The target is a DUF1643 domain-containing protein from Microbacteriaceae.

Target sequence: MEWLYERTEDNSARFALGAVGERPLVCIGLNPSTATPTRLDATLTRVQAVAAFHGYDSFLMLNVYPLRSTDPAGLPVELDSELVEANARQIRKVLNDCDPDVWAAWGALITKRLSLVPTLIELLELPELTNARWFSHGPISKDGHPHHPLYVKDADPLMPFDIEPYRDKLRRLLPVERPHTVFHTRRTSPPAS

Starting minibinder sequence: MDEEDFERLFRDAGLTEEQFEEYHRELLRLYRLYDDEEEREMIREALRGLRRFMRKNYPGWRD

Modelled complex:
């Protein structure tokens, strides 16, 4: 099996991990934990199994923020802007010229880290992700967020996930902003609420 | 019936006991992080299935 594995040289951050194939399922989680090509963690074992159950021959794990942590509460309050930019570049690179099927899997925890919400909004605006076919695994939560992979069932369907109203929901979680400049807004402003 | 769905999932996963213990620890960590009862109930369901599977397949195991 051939692997795609993109990380920082010191391995403190992971941008991408997946098995190479012709029909991958792309999964976007919150942040990476311990998985490597030689030892998948519980989350990626589930991602691989879900992909296979739904007829994909491979999988690709990406994340909202690339810093490794086994405890999302251990993520810094302020994000490293260089890691955010590098993550976006790697996502664009690995998804270039793809029409990917993308499984949203970051979980409701995304809203407990305010800095992650603007980062997710920016990722969802990348052309490679805006044009993707989006899914949730099973129904989304009552608050509108997709579930984490560890507690979903294989038998639940991959359901269409409407990304545009979801971005609007994310914007409403942030303070109101009135940007005057419309050019080159790489980090999108908080939504009006 | 939902616990049986998770038992089947774990039976077919091809994981070691150590990997199932890691799975259990990660589910507990997620459970402690979430405040939302809907998410917590889904996590409890997965925990019940995993614990049932582990007790059946690893008699000395304790949660």
């Amino acid at each position: 099996m051939e692997w795609l594995y993109e990380r920082t040289e010191d391995n403190s951050a992971r941008f991408a991990l997946g098995a190479v194939g012709e029909r991958p399922l792309v999964c976007i989680g919150l942040n990476p934990s311990t998985a490597t090509p030689t030892r998948l963690d519980a989350t990626l074992t589930r991602v691989q199994a879900v992909a296979a159950f739904h007829g994909y021959d491979s999988f690709l794990m990406l994340n909202v923020y690339p810093l490794r942590s086994t405890d999302p509460a251990g993520l810094p309050v302020e994000l490293d802007s260089e890691l955010v930019e590098a993550n976006a570049r790697q996502i664009r690179k690995v998804l270039n010229d793809c029409d990917p099927d993308v499984w949203a899997a970051w979980g409701a925890l995304i809203t407990k880290r305010l800095s992650l919400v603007p980062t997710l909004i920016e990722l969802l605006e990348l052309p490679e992700l805006t044009n993707a076919r989006w899914f949730s695994h099973g129904p989304i939560s009552k608050d509108g967020h997709p579930h984490h992979p560890l507690y979903v069932k294989d038998a639940d369907p991959l359901m269409p996930f409407d990304i545009e109203p979801y971005r609007d929901k994310l914007r409403r979680l942030l303070p109101v902003e009135r940007p005057h400049t419309v050019f080159h807004t790489r980090r999108t402003s908080p939504p009006a609420s | 019936m939902d616990e049986e769905d998770f038992e089947r999932l774990f039976r077919d996963a091809g994981l070691t006991e150590e990997q199932f213990e890691e799975y259990h620890r990660e589910l507990l960590r997620l459970y402690r992080l979430y405040d939302d009862e809907e998410e917590r109930e889904m996590i409890r369901e997965a925990l019940r299935g995993l614990r049932r599977f582990m007790r059946k397949n690893y008699p000395g195991w304790r949660d």

All structures are computed rather than measured, as is every judgment that a mutation strengthens, weakens or preserves binding.

## Mutant 1

With Arg29→His + Met42→Leu in place, predicted binding is about the same as for the baseline, here the starting design. Binder His29 trades arginine's contacts with target Thr70 for a hydrogen bond to neighbouring Asp71. Binder Leu42 still touches target Tyr151 but loses His147. Neither mutation is kept.

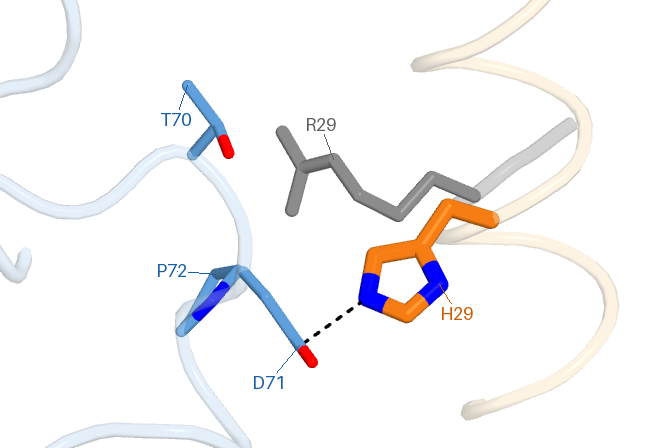
Arg29→His near target Thr70, Asp71 and Pro72, with the old side chain gray, the new one orange and target residues blue. In every panel, a dashed line is a polar contact in that particular model; the discussion ignores those that don't recur across predictions.

## Mutant 2

Phe6→Met + Tyr23→Trp, set against the baseline, gives weaker predicted binding. Binder Met6 loses phenylalanine's packing against target Tyr151, Val152 and Lys153. Binder Trp23 preserves tyrosine's packing and its hydrogen bond to the target's Leu150 backbone, but not the bond to Arg46. Either mutation could be responsible.

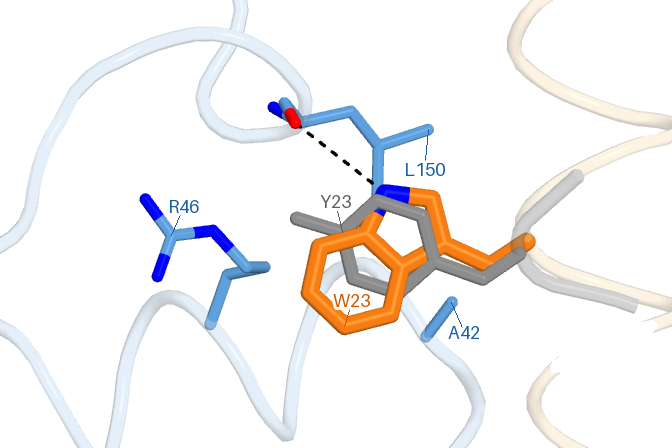
Tyr23→Trp beside target Ala42, Arg46 and Leu150.

## Mutant 3

The Leu27→Phe + Asp35→Ala mutant looks, in the model, like a far worse binder than the baseline. No reliable complex emerges. In the baseline, binder Leu27 rests on target Leu150 and binder Asp35 pairs with target Lys112, so crowding by the new ring or loss of the salt bridge may be at fault.

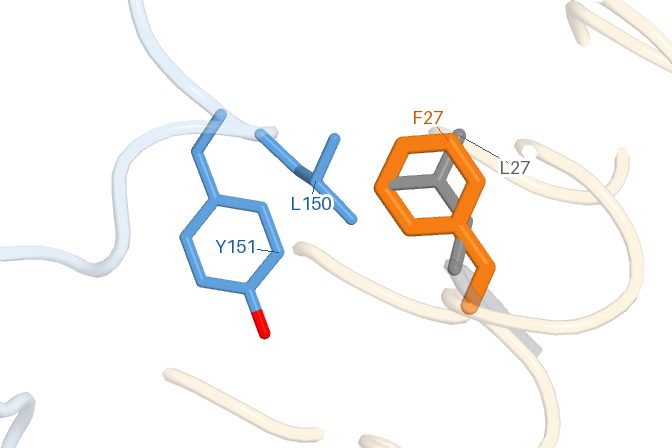
Leu27→Phe beside target Leu150 and Tyr151.

## Mutant 4

Next comes Tyr23→Phe + Glu39→His, and the result is predicted to bind far more loosely than the baseline. Its placement is uncertain. Phenylalanine lacks the hydroxyl that bonds to target Arg46 and the Leu150 backbone, while histidine replaces a carboxylate bonded to target His147 and Tyr151. Two polar anchors may be failing together.

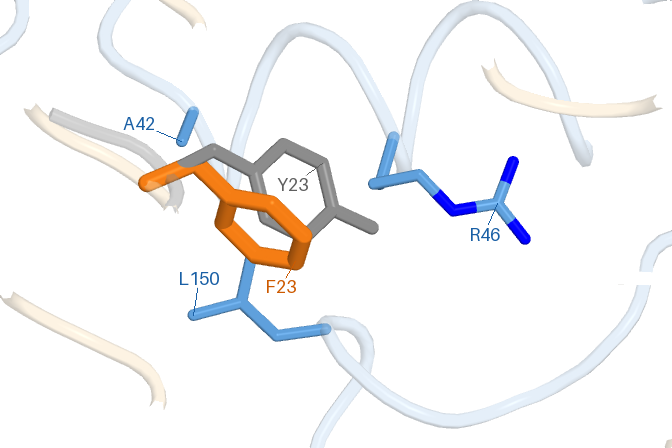
Tyr23→Phe laid onto the baseline pose, with target Ala42, Arg46 and Leu150.

## Mutant 5

Phe6→Tyr + Leu30→Tyr makes no appreciable difference to predicted binding. Binder Tyr30 gives up target Tyr151 but reaches Pro72 and Leu109 and hydrogen-bonds to His148. Binder Tyr6 retains only target Lys153 among phenylalanine's partners. Gains and losses may cancel, and the baseline stands.

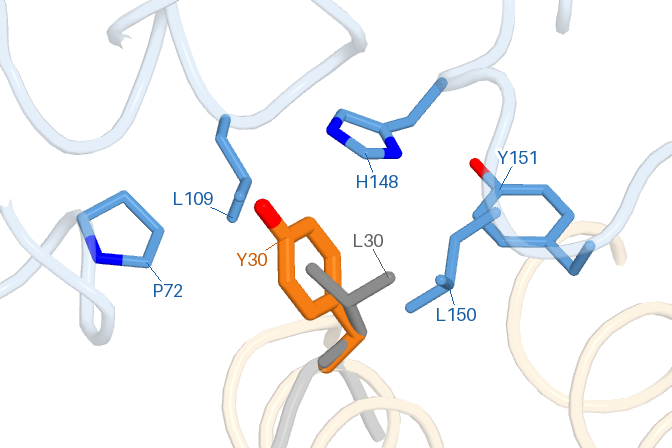
Leu30→Tyr among target Pro72, Leu109, His148, Leu150 and Tyr151.

## Mutant 6

With His24→Met + Leu50→Ile in place, computed binding roughly matches the baseline. Neither position steadily touches the target before or after, which probably explains the tolerance despite some shuffling of contacts elsewhere. The pair is not carried forward.

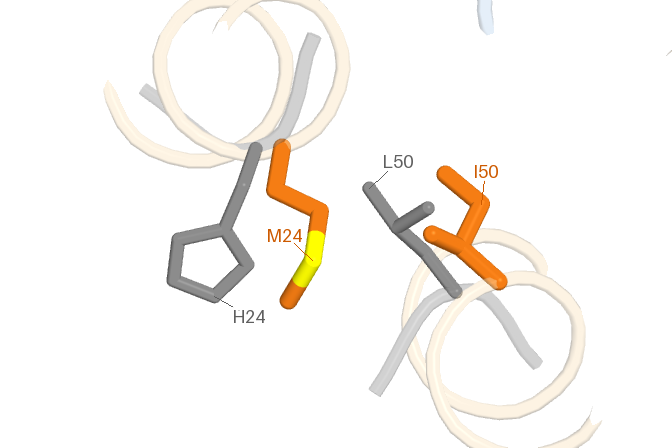
His24→Met + Leu50→Ile, with no target residue near enough to draw.

## Mutant 7

Tyr23→Phe + Glu45→Lys, compared with the baseline, is predicted to be far weaker. The model finds no dependable binding arrangement. The binder again lacks the Tyr23 hydroxyl, and its salt bridge from Glu45 to target Lys153 gives way to a potentially repulsive pair of lysines.

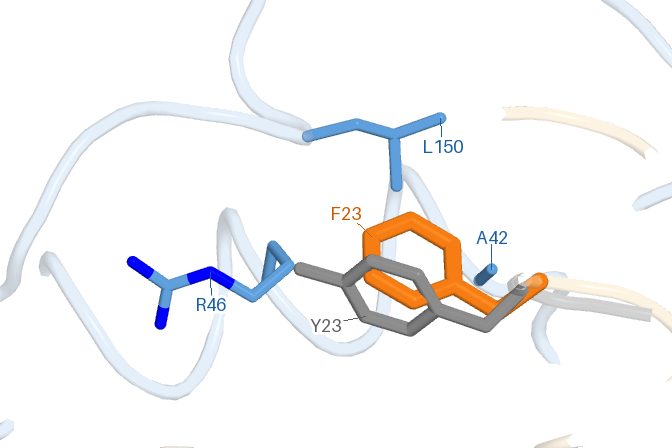
Tyr23→Phe superimposed on the baseline pose near target Ala42, Arg46 and Leu150.

## Mutant 8

The Glu26→Thr + Glu45→Asn mutant looks neither better nor worse than the baseline in the prediction. Binder Thr26 keeps the contact with target Leu150, while binder Asn45 loses the salt bridge to target Lys153. The bond from binder Tyr23 to target Arg46 also disappears, suggesting that both polar links are dispensable. The baseline is unchanged.

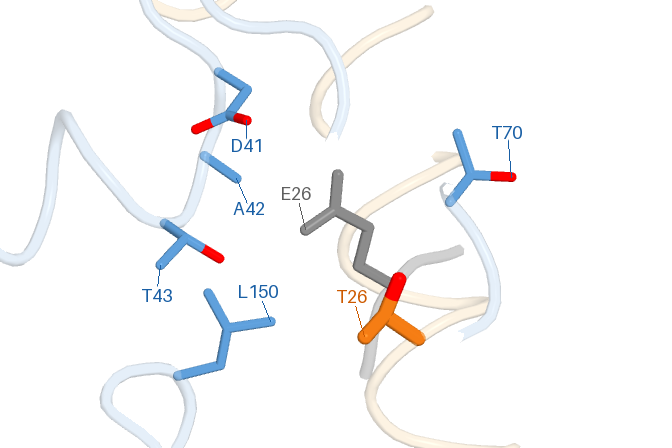
Glu26→Thr near target Asp41, Ala42, Thr43, Thr70 and Leu150.

## Mutant 9

Here the pair is Glu22→Met + Ile43→Leu, and the expected result is a looser binder than the baseline. Binder Glu22 grazes a patch including target Arg39, whereas methionine makes no lasting contact. Binder Leu43 meets target Tyr151, as isoleucine does. Lost charge attraction is possible, but the contacts offer no clear explanation.

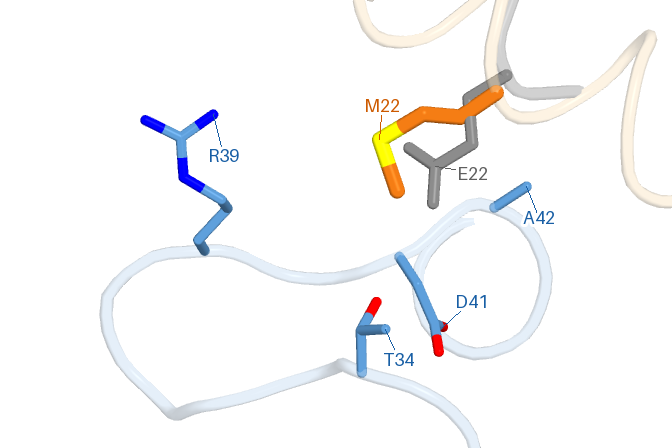
Glu22→Met near target Thr34, Arg39, Asp41 and Ala42.

## Mutant 10

Asp2→Gly + Tyr23→Glu makes predicted binding far weaker than the baseline's. Glycine forfeits a salt bridge to target Lys153. Binder Glu23 holds on to target Ala42 but loses Arg46 and Leu150, and the binder shifts position. Replacing a packed ring with a negative charge close to target Asp41 is plausibly costly.

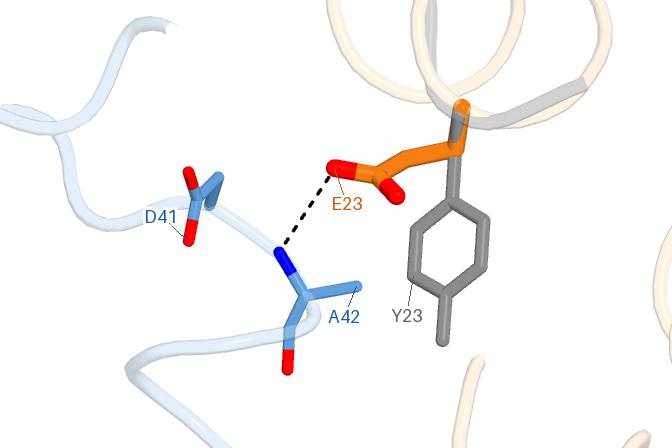
Tyr23→Glu near target Asp41 and Ala42, with the old binder laid onto the new pose.

## Mutant 11

With Asp2→Arg + Ala46→Leu in place, modelled binding is far weaker than for the baseline. Arginine cannot keep aspartate's salt bridge to target Lys153. Binder Leu46 still meets target Tyr151, but binder Phe6 loses its hold on target residues 151 to 153, so the added bulk may disturb nearby packing.

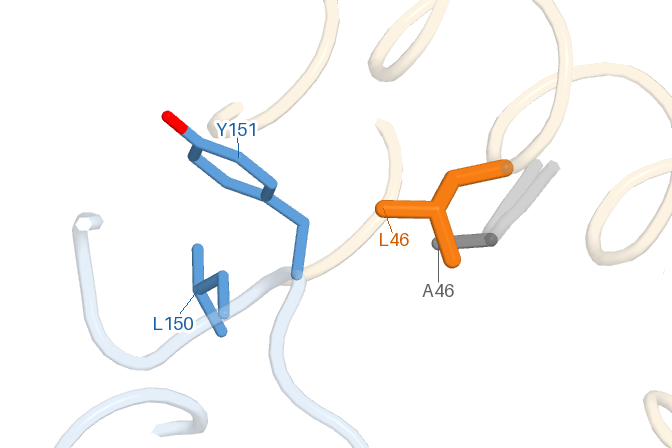
Ala46→Leu beside target Leu150 and Tyr151.

## Mutant 12

Arg29→Tyr + Glu39→Asp, set against the baseline, gives stronger predicted binding. Binder Tyr29 leaves target Thr70, lies against Asp71 and Pro72, and hydrogen-bonds to Asp71 and the Ala73 backbone. The binder's shorter Asp39 keeps the bonds to target His147 and Tyr151 and adds one to Ser141, despite the like charge of nearby Asp143. A better fit at either site could explain the gain. Both mutations enter the baseline.

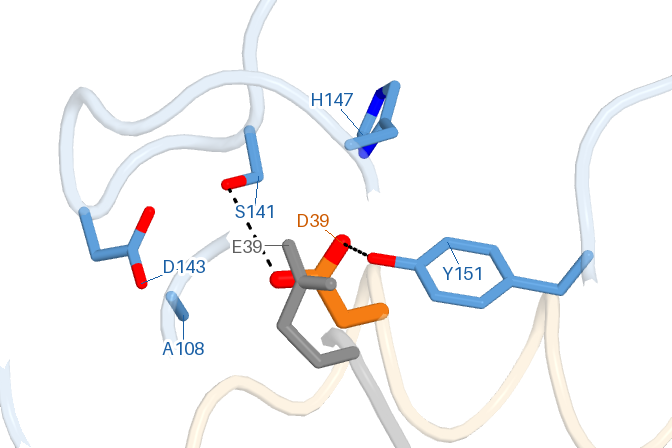
Glu39→Asp among target Ala108, Ser141, Asp143, His147 and Tyr151.

## Mutant 13

The Leu9→Asp + Tyr34→Trp mutant looks far worse than the new baseline in the computation. It cannot be placed reliably on the target. Binder Leu9 normally lies against target Arg46, and binder Tyr34 against target Ala108, Leu109 and Tyr151. Aspartate may spoil the first contact or its helix, and tryptophan may overfill the second site.

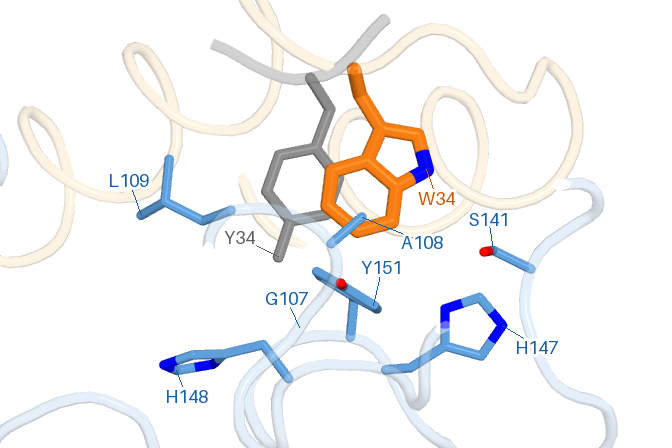
Tyr34→Trp with target residues including Ala108, Leu109 and Tyr151.

## Mutant 14

The next pair is Glu26→Asp + Phe53→Leu, and it yields a tighter predicted binder than the baseline. Binder Asp26 only brushes target Leu150, where glutamate makes firmer contact, and binder position 53 has no stable target contact in either form. Elsewhere, binder Met1 settles against target Arg46 and Tyr151, bonding backbone to backbone with the latter, while binder Asp2 and Phe6 lose interactions with target Lys153. The mutated residues' own contacts do not explain the gain. Both mutations join the baseline.

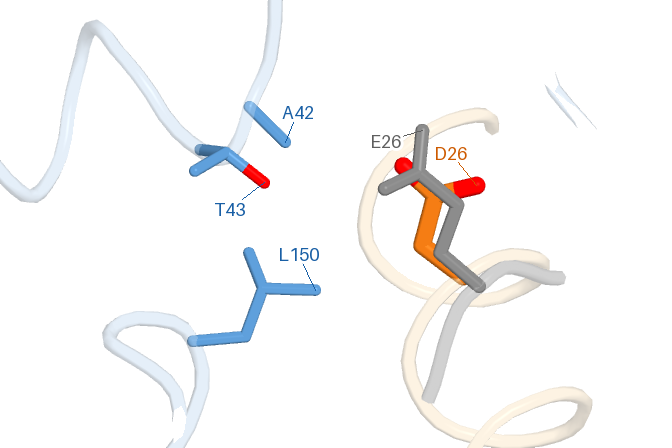
Glu26→Asp near target Ala42, Thr43 and Leu150.

## Mutant 15

Ala13→Met + Tyr23→His makes computed binding far weaker than the baseline's. No trustworthy pose results. Histidine may be too short to reproduce tyrosine's bond to the target's Leu150 backbone. Methionine also adds bulk where binder Ala13 just grazes target Thr45, so the cause may be shared.

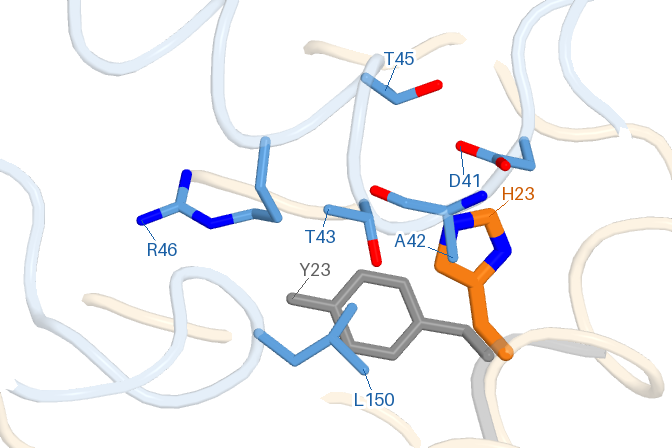
Tyr23→His laid onto the baseline pose, with target residues including Ala42, Arg46 and Leu150.

## Mutant 16

With Leu30→Val + Glu45→Leu in place, binding is expected to be far weaker than for the baseline. The bound geometry is unresolved. Binder Leu30 spans target Leu109, His148, Leu150 and Tyr151, and valine is shorter and less suited to a helix. Mutant 8 tolerates losing the binder's Glu45 salt bridge, which points toward valine without clearing Leu45.

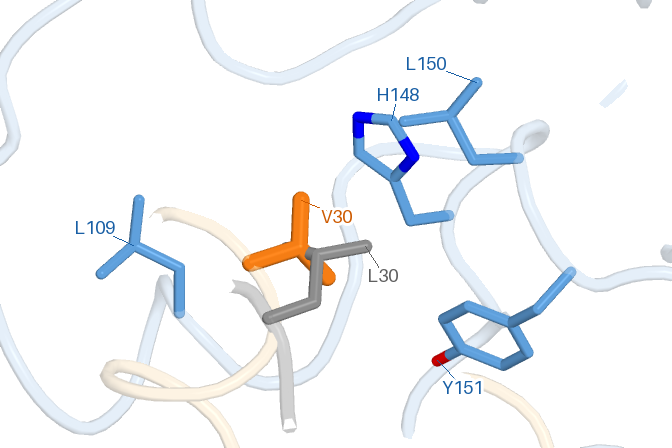
Leu30→Val among target Leu109, His148, Leu150 and Tyr151.

## Mutant 17

Arg8→Thr + Tyr34→Pro, compared with the baseline, is predicted to be weaker. In this baseline, binder Arg8 lies against target Phe53 and forms a salt bridge with Asp154, while binder Tyr34 covers target Ala108, Leu109 and Tyr151. Neither replacement keeps a steady contact, so both losses may contribute.

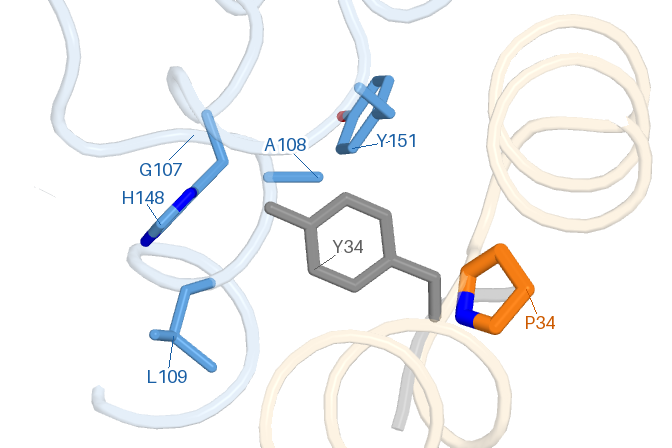
Tyr34→Pro near target Gly107, Ala108, Leu109, His148 and Tyr151.

## Mutant 18

The Leu27→Met + Ala46→Tyr mutant looks like a far worse binder than the baseline when modelled. Binder Met27 still touches target Leu150. Binder Tyr46 exchanges alanine's packing against target Tyr151 for a bond to its backbone and contact with Lys153. Binder Met1, Leu15 and Tyr23 each lose a contact, suggesting that the larger ring unsettles the wider fit.

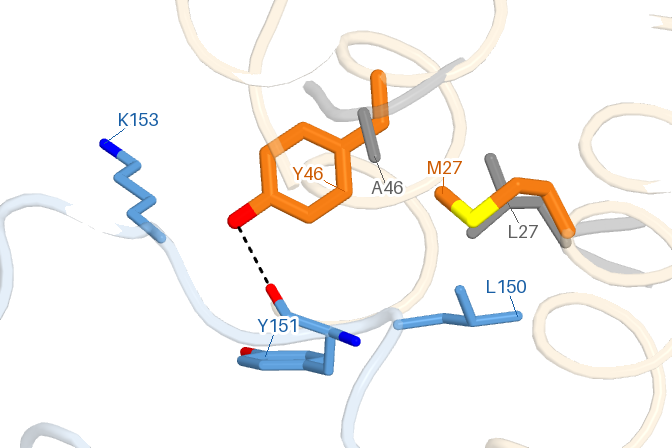
Ala46→Tyr + Leu27→Met near target Leu150, Tyr151 and Lys153.

## What the predictions favor

The best design is mutant 14, which carries Glu26→Asp + Arg29→Tyr + Glu39→Asp + Phe53→Leu. It is predicted to bind better than the starting design, with a confidently modelled interface.

Final sequence: MDEEDFERLFRDAGLTEEQFEEYHRDLLYLYRLYDDEEDREMIREALRGLRRLMRKNYPGWRD

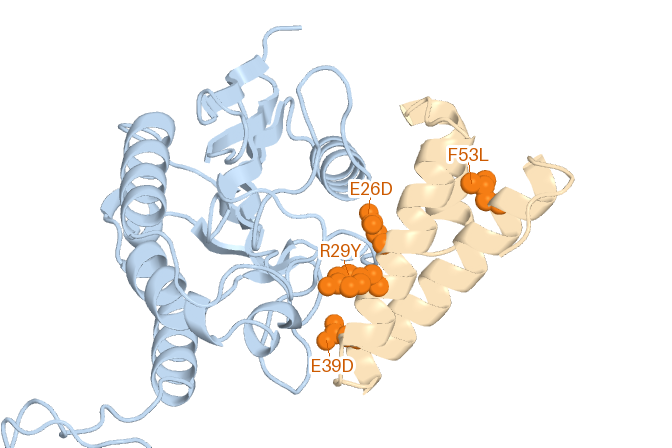
The final complex, with the target pale blue, the binder pale orange and side chains that differ from the start as orange spheres.

The predictions favor a binder that surrounds target Leu150 and Tyr151 with closely fitted hydrophobic side chains: binder Leu27, Leu30, Tyr34, Met42, Ile43 and a small Ala46. Binder position 23 is best served by tyrosine, which combines ring packing with a bond to the target's Leu150 backbone. Position 39 suits a carboxylate that bonds to target His147 and Tyr151, and aspartate there does well together with binder Tyr29 against target Asp71 and Pro72. Around this core, binder Arg8, Glu22, Asp35 and Glu45 complement target Asp154, Arg39, Lys112 and Lys153 respectively, although the last bridge appears optional.

Because the mutations all come in pairs, single-position lessons remain inferences. With that caution, the predictions argue against replacing the binder's Tyr23 or Tyr34, enlarging its Ala46 or Leu27, or shortening its Leu30.